The target was the RecA-dependent recombination enhancement nuclease from Pseudomonadota.

Target sequence: MKIGRSTGKPTKAQEARWDAIREKGCIACRTRGWVVTPEIHHLTTGGKHGQKRLGHDYTIGLCAWHHRGVMPAGHTERLMERSYGPSYALSPRAFRETFGNDDALLAFQNALIVMRMSA

Starting antibody Fv, numbered sequentially along each chain: VH: QVQLVQSGGEVKKPGASVKVSCKASGYTLTEYHISWVRQAPGQGLEWMGWIIPIIGLTNYEQKFQGRVTMTTDTSTGTAYMELRSLTSDDTAVYYCARSRNSFEDEDSNIGLGVWGQGTTVTVSS VL: DIQLTQSPDSLAVSLGERATINCKSSQSLLLIFDGKKRLAWYQQKPGQPPKLLIYWASTRQSGVPDRFSGSGSGTDFTLTISSLQAEDVAVYYCQQYFSIPWTFGGGTKVDIK

A model of the two together, with the target as the first chain:
């Protein structure tokens, strides 16, 4: 019997999704006209519905600042927020007010990926 | 063969509105940001704002806020800029221009790489 | 808002000689995420739309002759035409694309002396 091969390990389709996300850059930076290398951010949109078992498909690209609030030495959260907008991890309410709620962020990410395939 | 082709020149009276079109060909309109830039006779270039066509998000320069509306029609591949409450100071050539934001394209991150031919708008009494 | 100040407003240069155009930004144009300066240079000939020459302060756009070069440090940027040709008679603009609103310099008219 096969044992646990698919548990926690992404499928080829999910790896392709993440590659496409990386190709499109951080979606928050993109609203500012910047192309910045993203990290994969896993959205958590509620309870035990079937959509939760698709965790790898509920992903968006956010740069290290917008995702986790990572900043270079000599910078402050206030300067970074003024220059680059709020961080999802550090100011989640302000992030959603600025860039959209999780459903809107996912829709934006998915539209970018589909647009790549429309040729 | 990427092109932005704009609508023809217009003569308007003060207080009127103008709507300039910008038809994209040779690429998919929603892949890029579209800026509008104007140039009064003998003057420099002035950025008016942009639209992100895929989500319809706009950003306008403050002096045009409230008078300008930028839209797209993805079914025709056309971007539009409408400027309202015209005065003689709005007499200018109006350009659409695109920028590309992608890691995989040589043209990424380069500012305004493709320009329309310009549309002359003349506002006179 | 980021202001760009170009100098001179105009210059006349003999054919084959060097033309130098300066652009000063009111703040840094460096995006910390990739280390690249968001400064572009455009050429505009009469009756034509602007043409992109230089991006990232110093990178030539494809098809732009080698005599065009850009440089910059901090907030001070330069466009150099190493050996002016007749077809280089135009107005040149710097432009920042670091933050919204995007802004242009006032332009520099280059003529043959």
């Amino acid at each position: 019997m096969k044992i646990g091969r698919s548990t926690g390990k992404p499928t080829k389709a999910q790896e392709a999704r993440w590659d496409a996300i990386r190709e499109k850059g951080c979606i928050a930076c993109r609203t500012r006209g910047w192309v910045v290398t993203p990290e994969i951010h896993h959205l958590t949109t509620g309870g035990k519905h079937g959509q939760k078992r698709l965790g790898h498909d509920y992903t968006i690209g956010l740069c290290a600042w917008h995702h986790r609030g990572v900043m270079p030495a000599g910078h402050t959260e206030r300067l970074m927020e003024r220059s680059y907008g709020p961080s999802y991890a550090l100011s989640p309410r302000a992030f959603r007010e600025t860039f959209g709620n999780d459903d809107a962020l996912l829709a934006f990410q998915n539209a970018l990926i589909v647009m790549r395939m429309s040729a | 063969q990427v092109q932005l082709v704009q609508s023809g020149g217009e003569v308007k009276k003060p207080g009127a509105s103008v709507k300039v079109s910008c038809k994209a060909s040779g690429y998919t309109l929603t892949e890029y940001h579209i800026s509008w830039v104007r140039q009064a006779p003998g003057q420099g270039l002035e950025w008016m704002g942009w639209i992100i066509p895929i989500i319809g998000l706009t950003n306008y320069e403050q002096k045009f806020q409230g008078r300008v509306t930028m839209t797209t029609d993805t079914s025709t591949g056309t971007a539009y800029m409408e400027l309202r409450s015209l005065t003689s100071d709005d007499t200018a050539v109006y350009y659409c221009a695109r920028s590309r934001n992608s890691f995989e394209d040589e043209d990424s991150n380069i500012g305004l790489g493709v320009w329309g031919q310009g549309t002359t708008v003349t506002v006179s009494s | 808002d980021i202001q760009l100040t170009q100098s001179p407003d105009s210059l006349a240069v003999s054919l084959g000689e060097r033309a130098t155009i300066n652009c000063k930004s009111s703040q840094s144009l460096l995006l910390i995420f990739d280390g690249k300066k968001r400064l572009a240079w455009y050429q505009q000939k009469p009756g034509q739309p602007p043409k992109l020459l230089i991006y990232w302060a110093s990178t030539r756009q494809s098809g732009v002759p080698d005599r065009f070069s850009g440089s910059g440090s901090g907030t001070d940027f330069t466009l150099t035409i190493s050996s002016l040709q007749a077809e280089d008679v135009a107005v040149y603009y710097c432009q920042q694309y670091f933050s919204i609103p995007w802004t242009f310099g006032g332009g520099t008219k280059v003529d043959i002396k």

Nothing was measured experimentally; all structures and binding effects were computational predictions.

The first step was heavy F103K + heavy N109K, both in CDR-H3. Heavy Phe103 had rested against target Glu23, Val35, Val36 and Thr37, and heavy Asn109 against target Val35. Relative to the starting design, which served as the reference, the edits made a poorer predicted binder. The variant could not be placed confidently on the target. Two lysines probably suited this valine-rich patch badly, since burying a charge is costly.

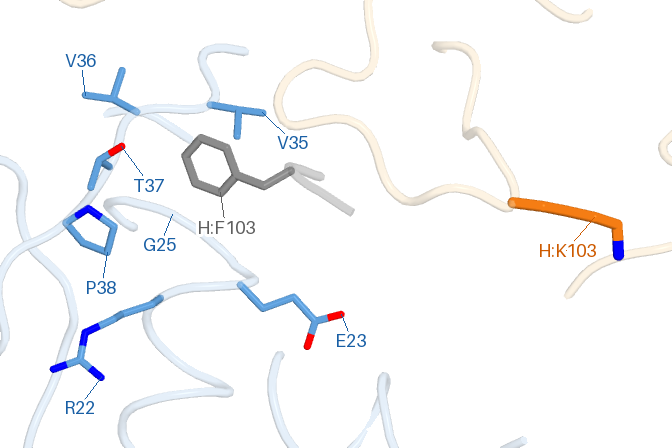
Heavy F103K overlaid on the earlier pose, with the old side chain gray, the new one orange and target residues, including Glu23 and Val35, blue. The close-ups each come from a single predicted structure, whose polar contacts are dashed; a bond that most other predictions lack is treated as absent in the text.

Next came heavy E31F + light F98Y. Heavy Glu31 had grazed target Met115, while light Phe98 in CDR-L3 had made a backbone hydrogen bond to target Trp34. The pair rendered the binder less sticky in the model. No reliable pose emerged, and because tyrosine can make the same backbone bond, the cause was unclear.

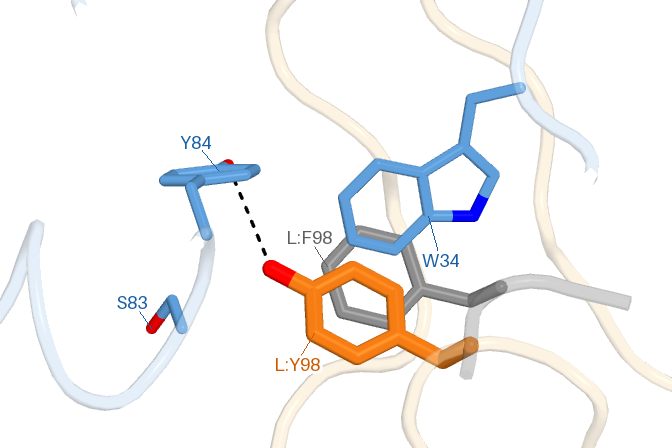
Light F98Y beside target Trp34, Ser83 and Tyr84.

Heavy I52H + light L30W replaced a CDR-H2 isoleucine lying against target Thr31 and a CDR-L1 leucine that just reached target Tyr84. In this variant, the predicted interaction was greatly weakened. Its geometry was uncertain, but either the more polar histidine or the bulky tryptophan could have spoiled the fit.

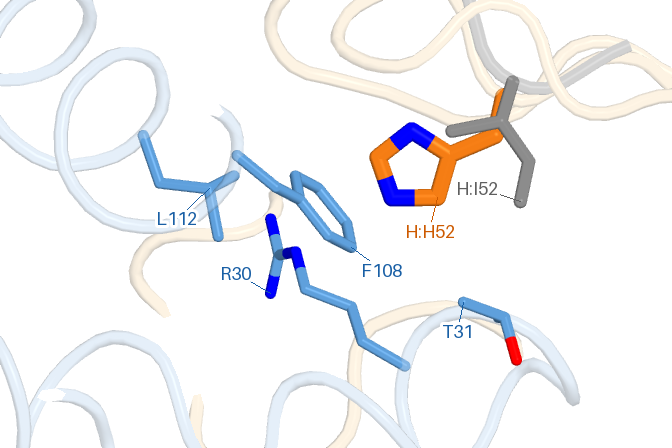
Heavy I52H overlaid on the earlier pose, near target Arg30, Thr31 and Phe108.

In heavy T28S + light I32M, heavy Thr28 had no stable target contact, whereas light Ile32 had nestled among target Pro72, Met80 and Tyr84. When these edits went in, predicted affinity fell. There was no dependable pose, though flexible methionine may have filled that hydrophobic patch less well than branched isoleucine.

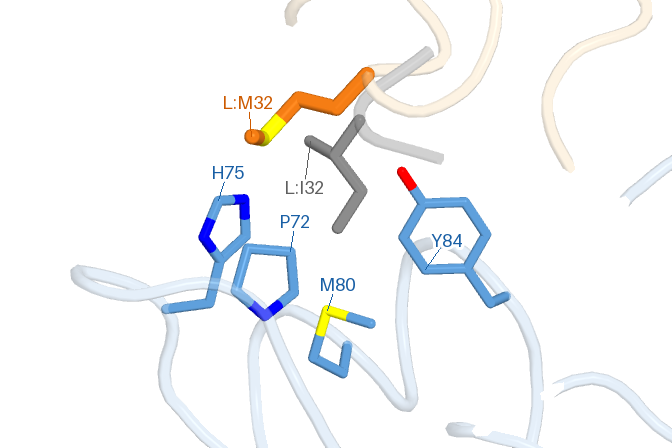
Light I32M among target Pro72, His75, Met80 and Tyr84.

The next step was heavy S102N + heavy F103L + light L31R. Heavy Ser102 had brushed target Glu23 and Val35, beside heavy Phe103, and light Leu31 had leaned on target Trp34 and Tyr84. With these edits in place, computed binding was far weaker than for the reference. The pose was unresolved. Shrinking the CDR-H3 side chain and putting a charge into a hydrophobic contact were both plausible costs.

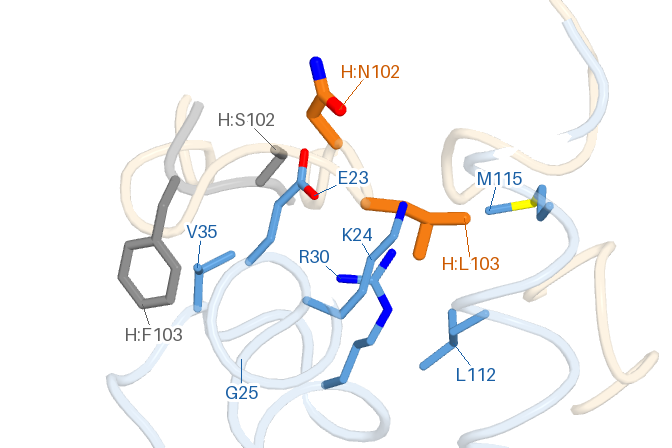
Heavy F103L + heavy S102N overlaid on the earlier pose, near target Glu23, Arg30 and Val35.

Heavy S102Y + light F33L changed that same serine and a CDR-L1 ring that had contacted target Val36, Cys63, Trp65 and Tyr84. Compared with the reference, this made a poorer predicted binder. The new contacts could not be trusted, but leucine may have been too small to span the same surface.

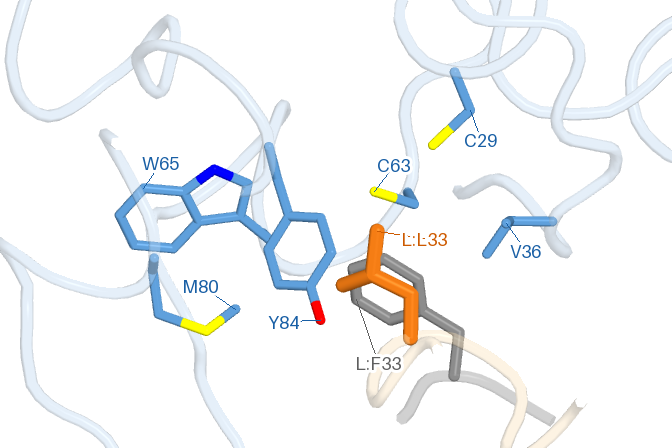
Light F33L with target Val36, Cys63, Trp65 and Tyr84.

Heavy S102P + light L30D + light I32V combined edits at two marginal contacts with a shortening of light Ile32, the partner of target Pro72, Met80 and Tyr84. The combination left the modelled binder less sticky. Without a settled pose, lost packing could not be separated from the effects of a rigid proline or a new charge.

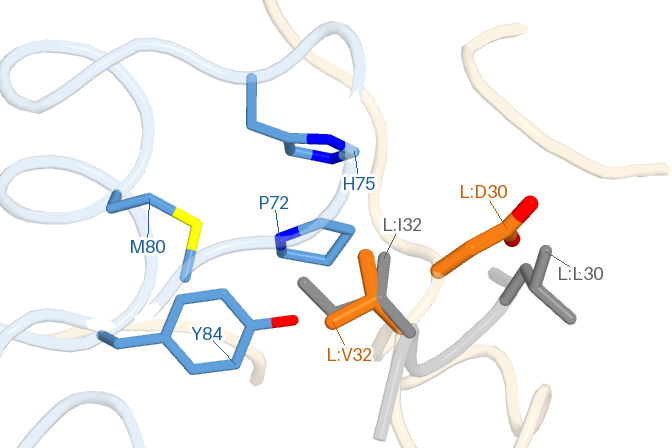
Light I32V + light L30D near target Pro72, Met80 and Tyr84.

Heavy T28F + heavy W50S + light I32L revisited the noncontacting heavy Thr28 and the packed light Ile32, and replaced heavy Trp50, which had lain against target Arg32 and Gly33. Here the predicted interaction was much weakened, and no convincing pose was found. Serine could hardly have replaced tryptophan's broad surface, although the other edits may also have hurt.

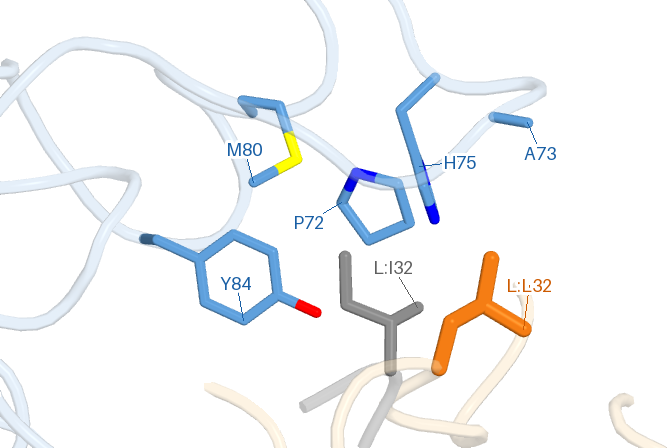
Light I32L beside target Pro72, His75, Met80 and Tyr84.

Then came heavy I54R + heavy I110N + light L31F. Heavy Ile54 had touched target Phe108, Ala111, Leu112 and Met115, heavy Ile110 had no lasting contact, and light Leu31 had met target Trp34 and Tyr84. When these edits were introduced, predicted affinity rose, and the variant became the reference.

Light Phe31 kept both aromatic partners and also reached target Val36, suggesting that a ring filled the site better. Heavy Arg54 retained only target Met115, and heavy Asn110 made no stable contact. Elsewhere, heavy Phe103 gained target Arg30 and Leu112, heavy Glu104 formed a salt bridge with target Lys24, and heavy Ile52 lost target Thr31. No single edit could be credited.

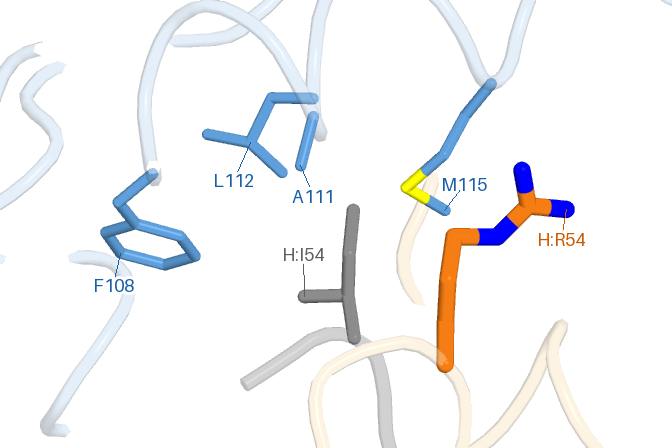
Heavy I54R with target Phe108, Ala111, Leu112 and Met115.

Light F31L + light F98Y reverted the ring lying on target Trp34, Val36 and Tyr84 and altered light Phe98, which now touched target Ser83 and Tyr84 besides bonding to Trp34. With both in place, expected binding was far weaker than for the new reference. The pose was uncertain, but the result fitted a preference for phenylalanine at one or both positions.

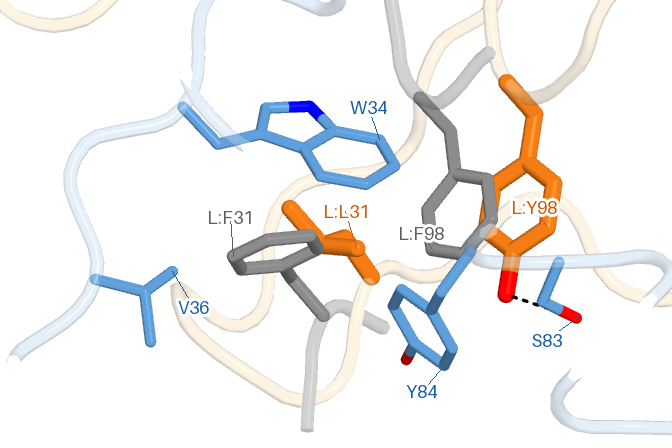
Light F31L + light F98Y beside target Trp34, Val36, Ser83 and Tyr84.

Light K37N + light W102S changed residues in CDR-L1 and CDR-L3 that had no persistent contact with the target. Relative to the reference, they made a better predicted binder, and both were carried forward. Neither new residue engaged the target steadily, so the contacts did not explain the gain.

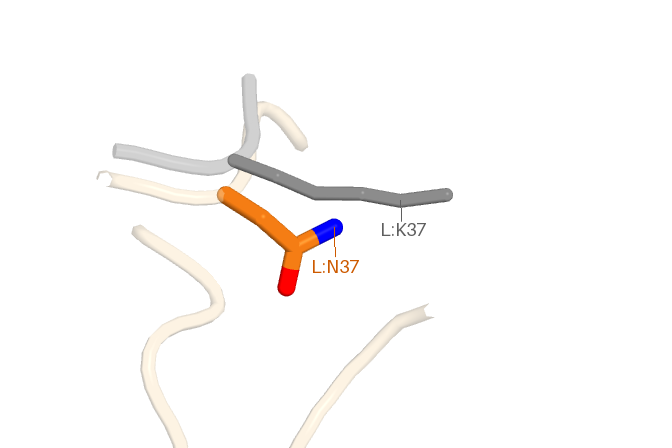
Light K37N, with no target residue near enough to draw.

In heavy E104D + heavy S108R, the glutamate had paired with target Lys24 and the serine had hydrogen-bonded to the backbone of target Gly33. This step rendered the binder far less sticky in the prediction. Heavy Asp104 had no stable contact, and heavy Arg108 lay against target Val35 instead. Aspartate was probably too short for the salt bridge, and arginine ill-shaped for the serine's bond.

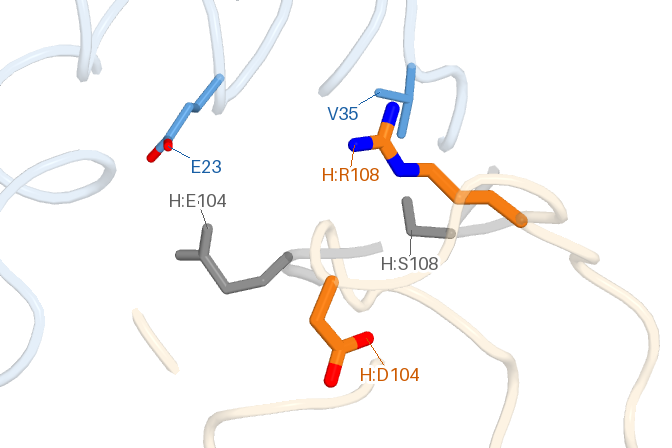
Heavy E104D + heavy S108R near target Glu23 and Val35, with the old binder overlaid on the new pose.

Heavy L57K + light L30V replaced leucines that had rested on target Thr31 and skimmed target Tyr84, respectively. In this variant, the predicted interaction was roughly preserved, and the reference stayed unchanged. Both contacts persisted, with lysine's hydrocarbon stem perhaps standing in for leucine.

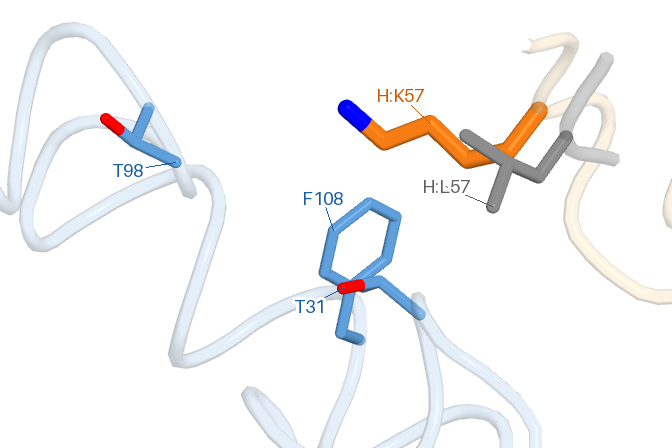
Heavy L57K near target Thr31, Thr98 and Phe108.

Heavy D105G + light I32V + light F98Y followed. Heavy Asp105 had grazed target Val35. Light Ile32 had contacted target Pro72, His75, Met80 and Tyr84, with a backbone hydrogen bond to the last, and light Phe98 had touched target Ser83 and Tyr84. When these edits went in, computed affinity fell.

Light Val32 lost target Met80 and the backbone bond. Light Tyr98 gained a hydrogen bond to target Tyr84, and heavy Ser108 a backbone-to-backbone bond with target Gly33. Apparently these did not offset the lost contacts or any loop flexibility added by glycine.

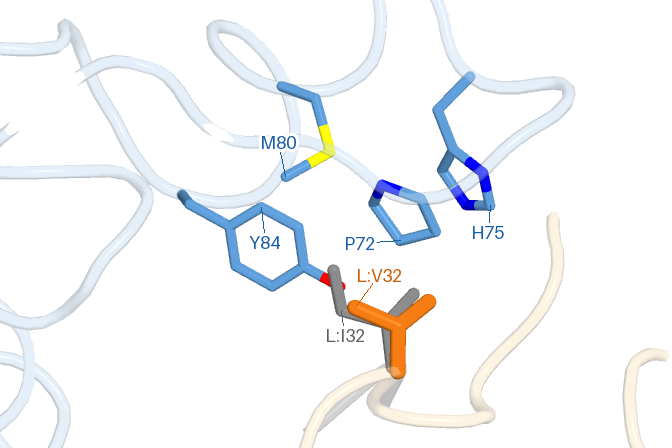
Light I32V among target Pro72, His75, Met80 and Tyr84.

Light F31L + light I100L changed the ring on target Trp34, Val36 and Tyr84, plus an isoleucine in faint contact with target Thr31 and Arg32. With these in place, predicted binding was far weaker than for the reference. Light Leu31 lost target Val36, while light Leu100 settled against target Arg32 and light Phe98 against target Trp34. A second large drop involving light F31L pointed toward the missing ring, though that edit was never tested alone.

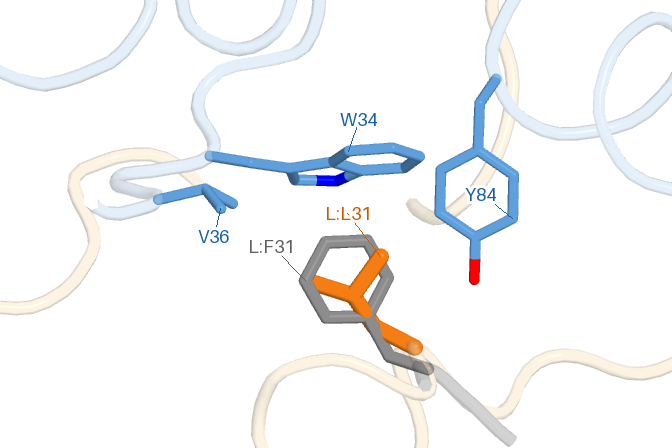
Light F31L beside target Trp34, Val36 and Tyr84.

Heavy E31M + heavy G111A altered CDR-H1 and CDR-H3 residues with no consistent target contact. Against the reference, the pair made a better predicted binder and was kept. Neither new side chain made stable contact, but light Phe98 gained packing against target Trp34. The benefit may have been indirect, for example through alanine stiffening CDR-H3.

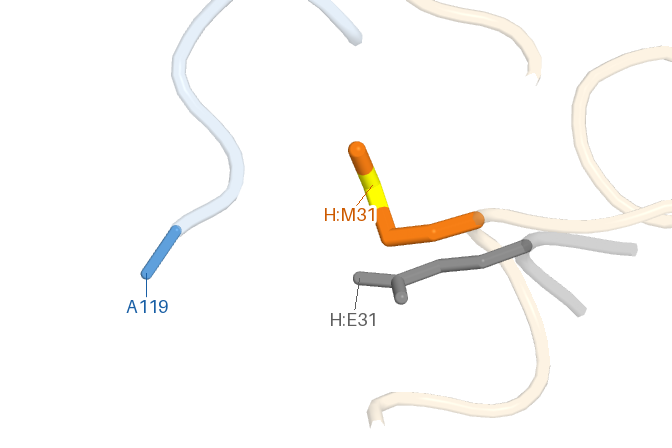
Heavy E31M with target Ala119.

Heavy R54V + light F31E replaced the arginine touching target Met115 and the ring contacting target Trp34, Val36 and Tyr84. These edits rendered the modelled binder far less sticky. No trustworthy pose resulted. A carboxylate probably suited the hydrophobic site poorly, although the heavy edit could have contributed.

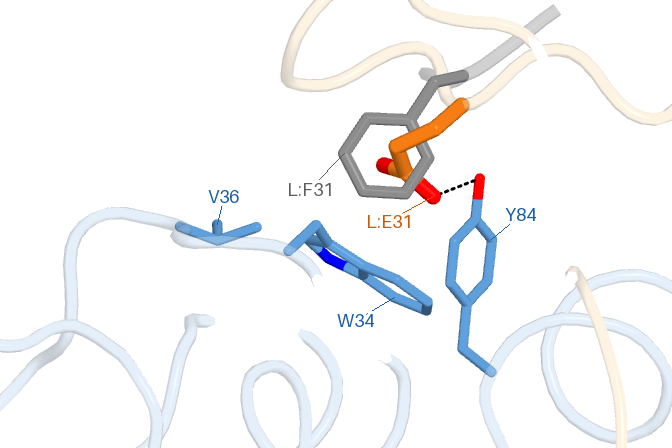
Light F31E beside target Trp34, Val36 and Tyr84.

The best design carried heavy E31M + I54R + I110N + G111A and light L31F + K37N + W102S. It had a confidently modelled interface and was predicted to bind far better than the start.

Its sequence: VH: QVQLVQSGGEVKKPGASVKVSCKASGYTLTMYHISWVRQAPGQGLEWMGWIIPRIGLTNYEQKFQGRVTMTTDTSTGTAYMELRSLTSDDTAVYYCARSRNSFEDEDSNNALGVWGQGTTVTVSS VL: DIQLTQSPDSLAVSLGERATINCKSSQSLLFIFDGKNRLAWYQQKPGQPPKLLIYWASTRQSGVPDRFSGSGSGTDFTLTISSLQAEDVAVYYCQQYFSIPSTFGGGTKVDIK

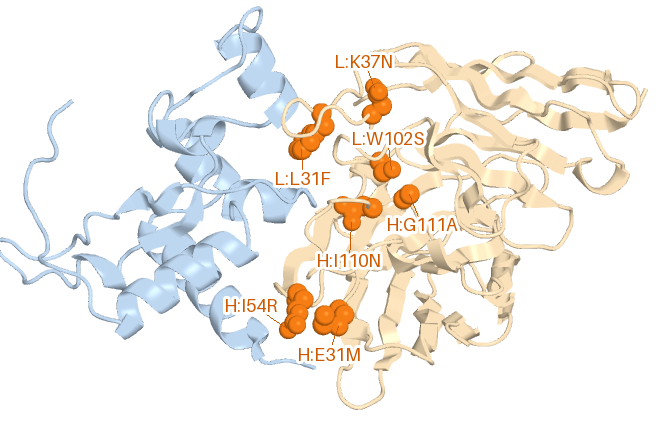
The whole final complex, with the target pale blue, the binder pale orange and side chains that differ from the start as orange spheres.

Overall, the predictions favored a hydrophobic CDR-L1 gathered around target Tyr84: phenylalanine at light 31 for target Trp34 and Val36, isoleucine at light 32 for target Pro72, His75 and Met80, and phenylalanine at light 33 for target Val36 and Cys63. Light Phe98 completed the patch, with a backbone bond to target Trp34.

On the heavy chain, they favored large aromatics, with Trp50 against target Arg32 and Gly33 and Phe103 against target Arg30 and Leu112. Polar contacts came from heavy Glu104, long enough to reach target Lys24, and heavy Asn110, which bonded to the backbone of target Gly33 in the final model. Heavy 57 and light 30 tolerated lysine and valine, and some gains came from positions without direct contact.

Because every edit arrived with others, the warnings were inferences. The predictions disfavored charge or a smaller side chain at light 31, loss of the contacting aromatic rings, and even conservative swaps such as light I32V, light F98Y and heavy E104D.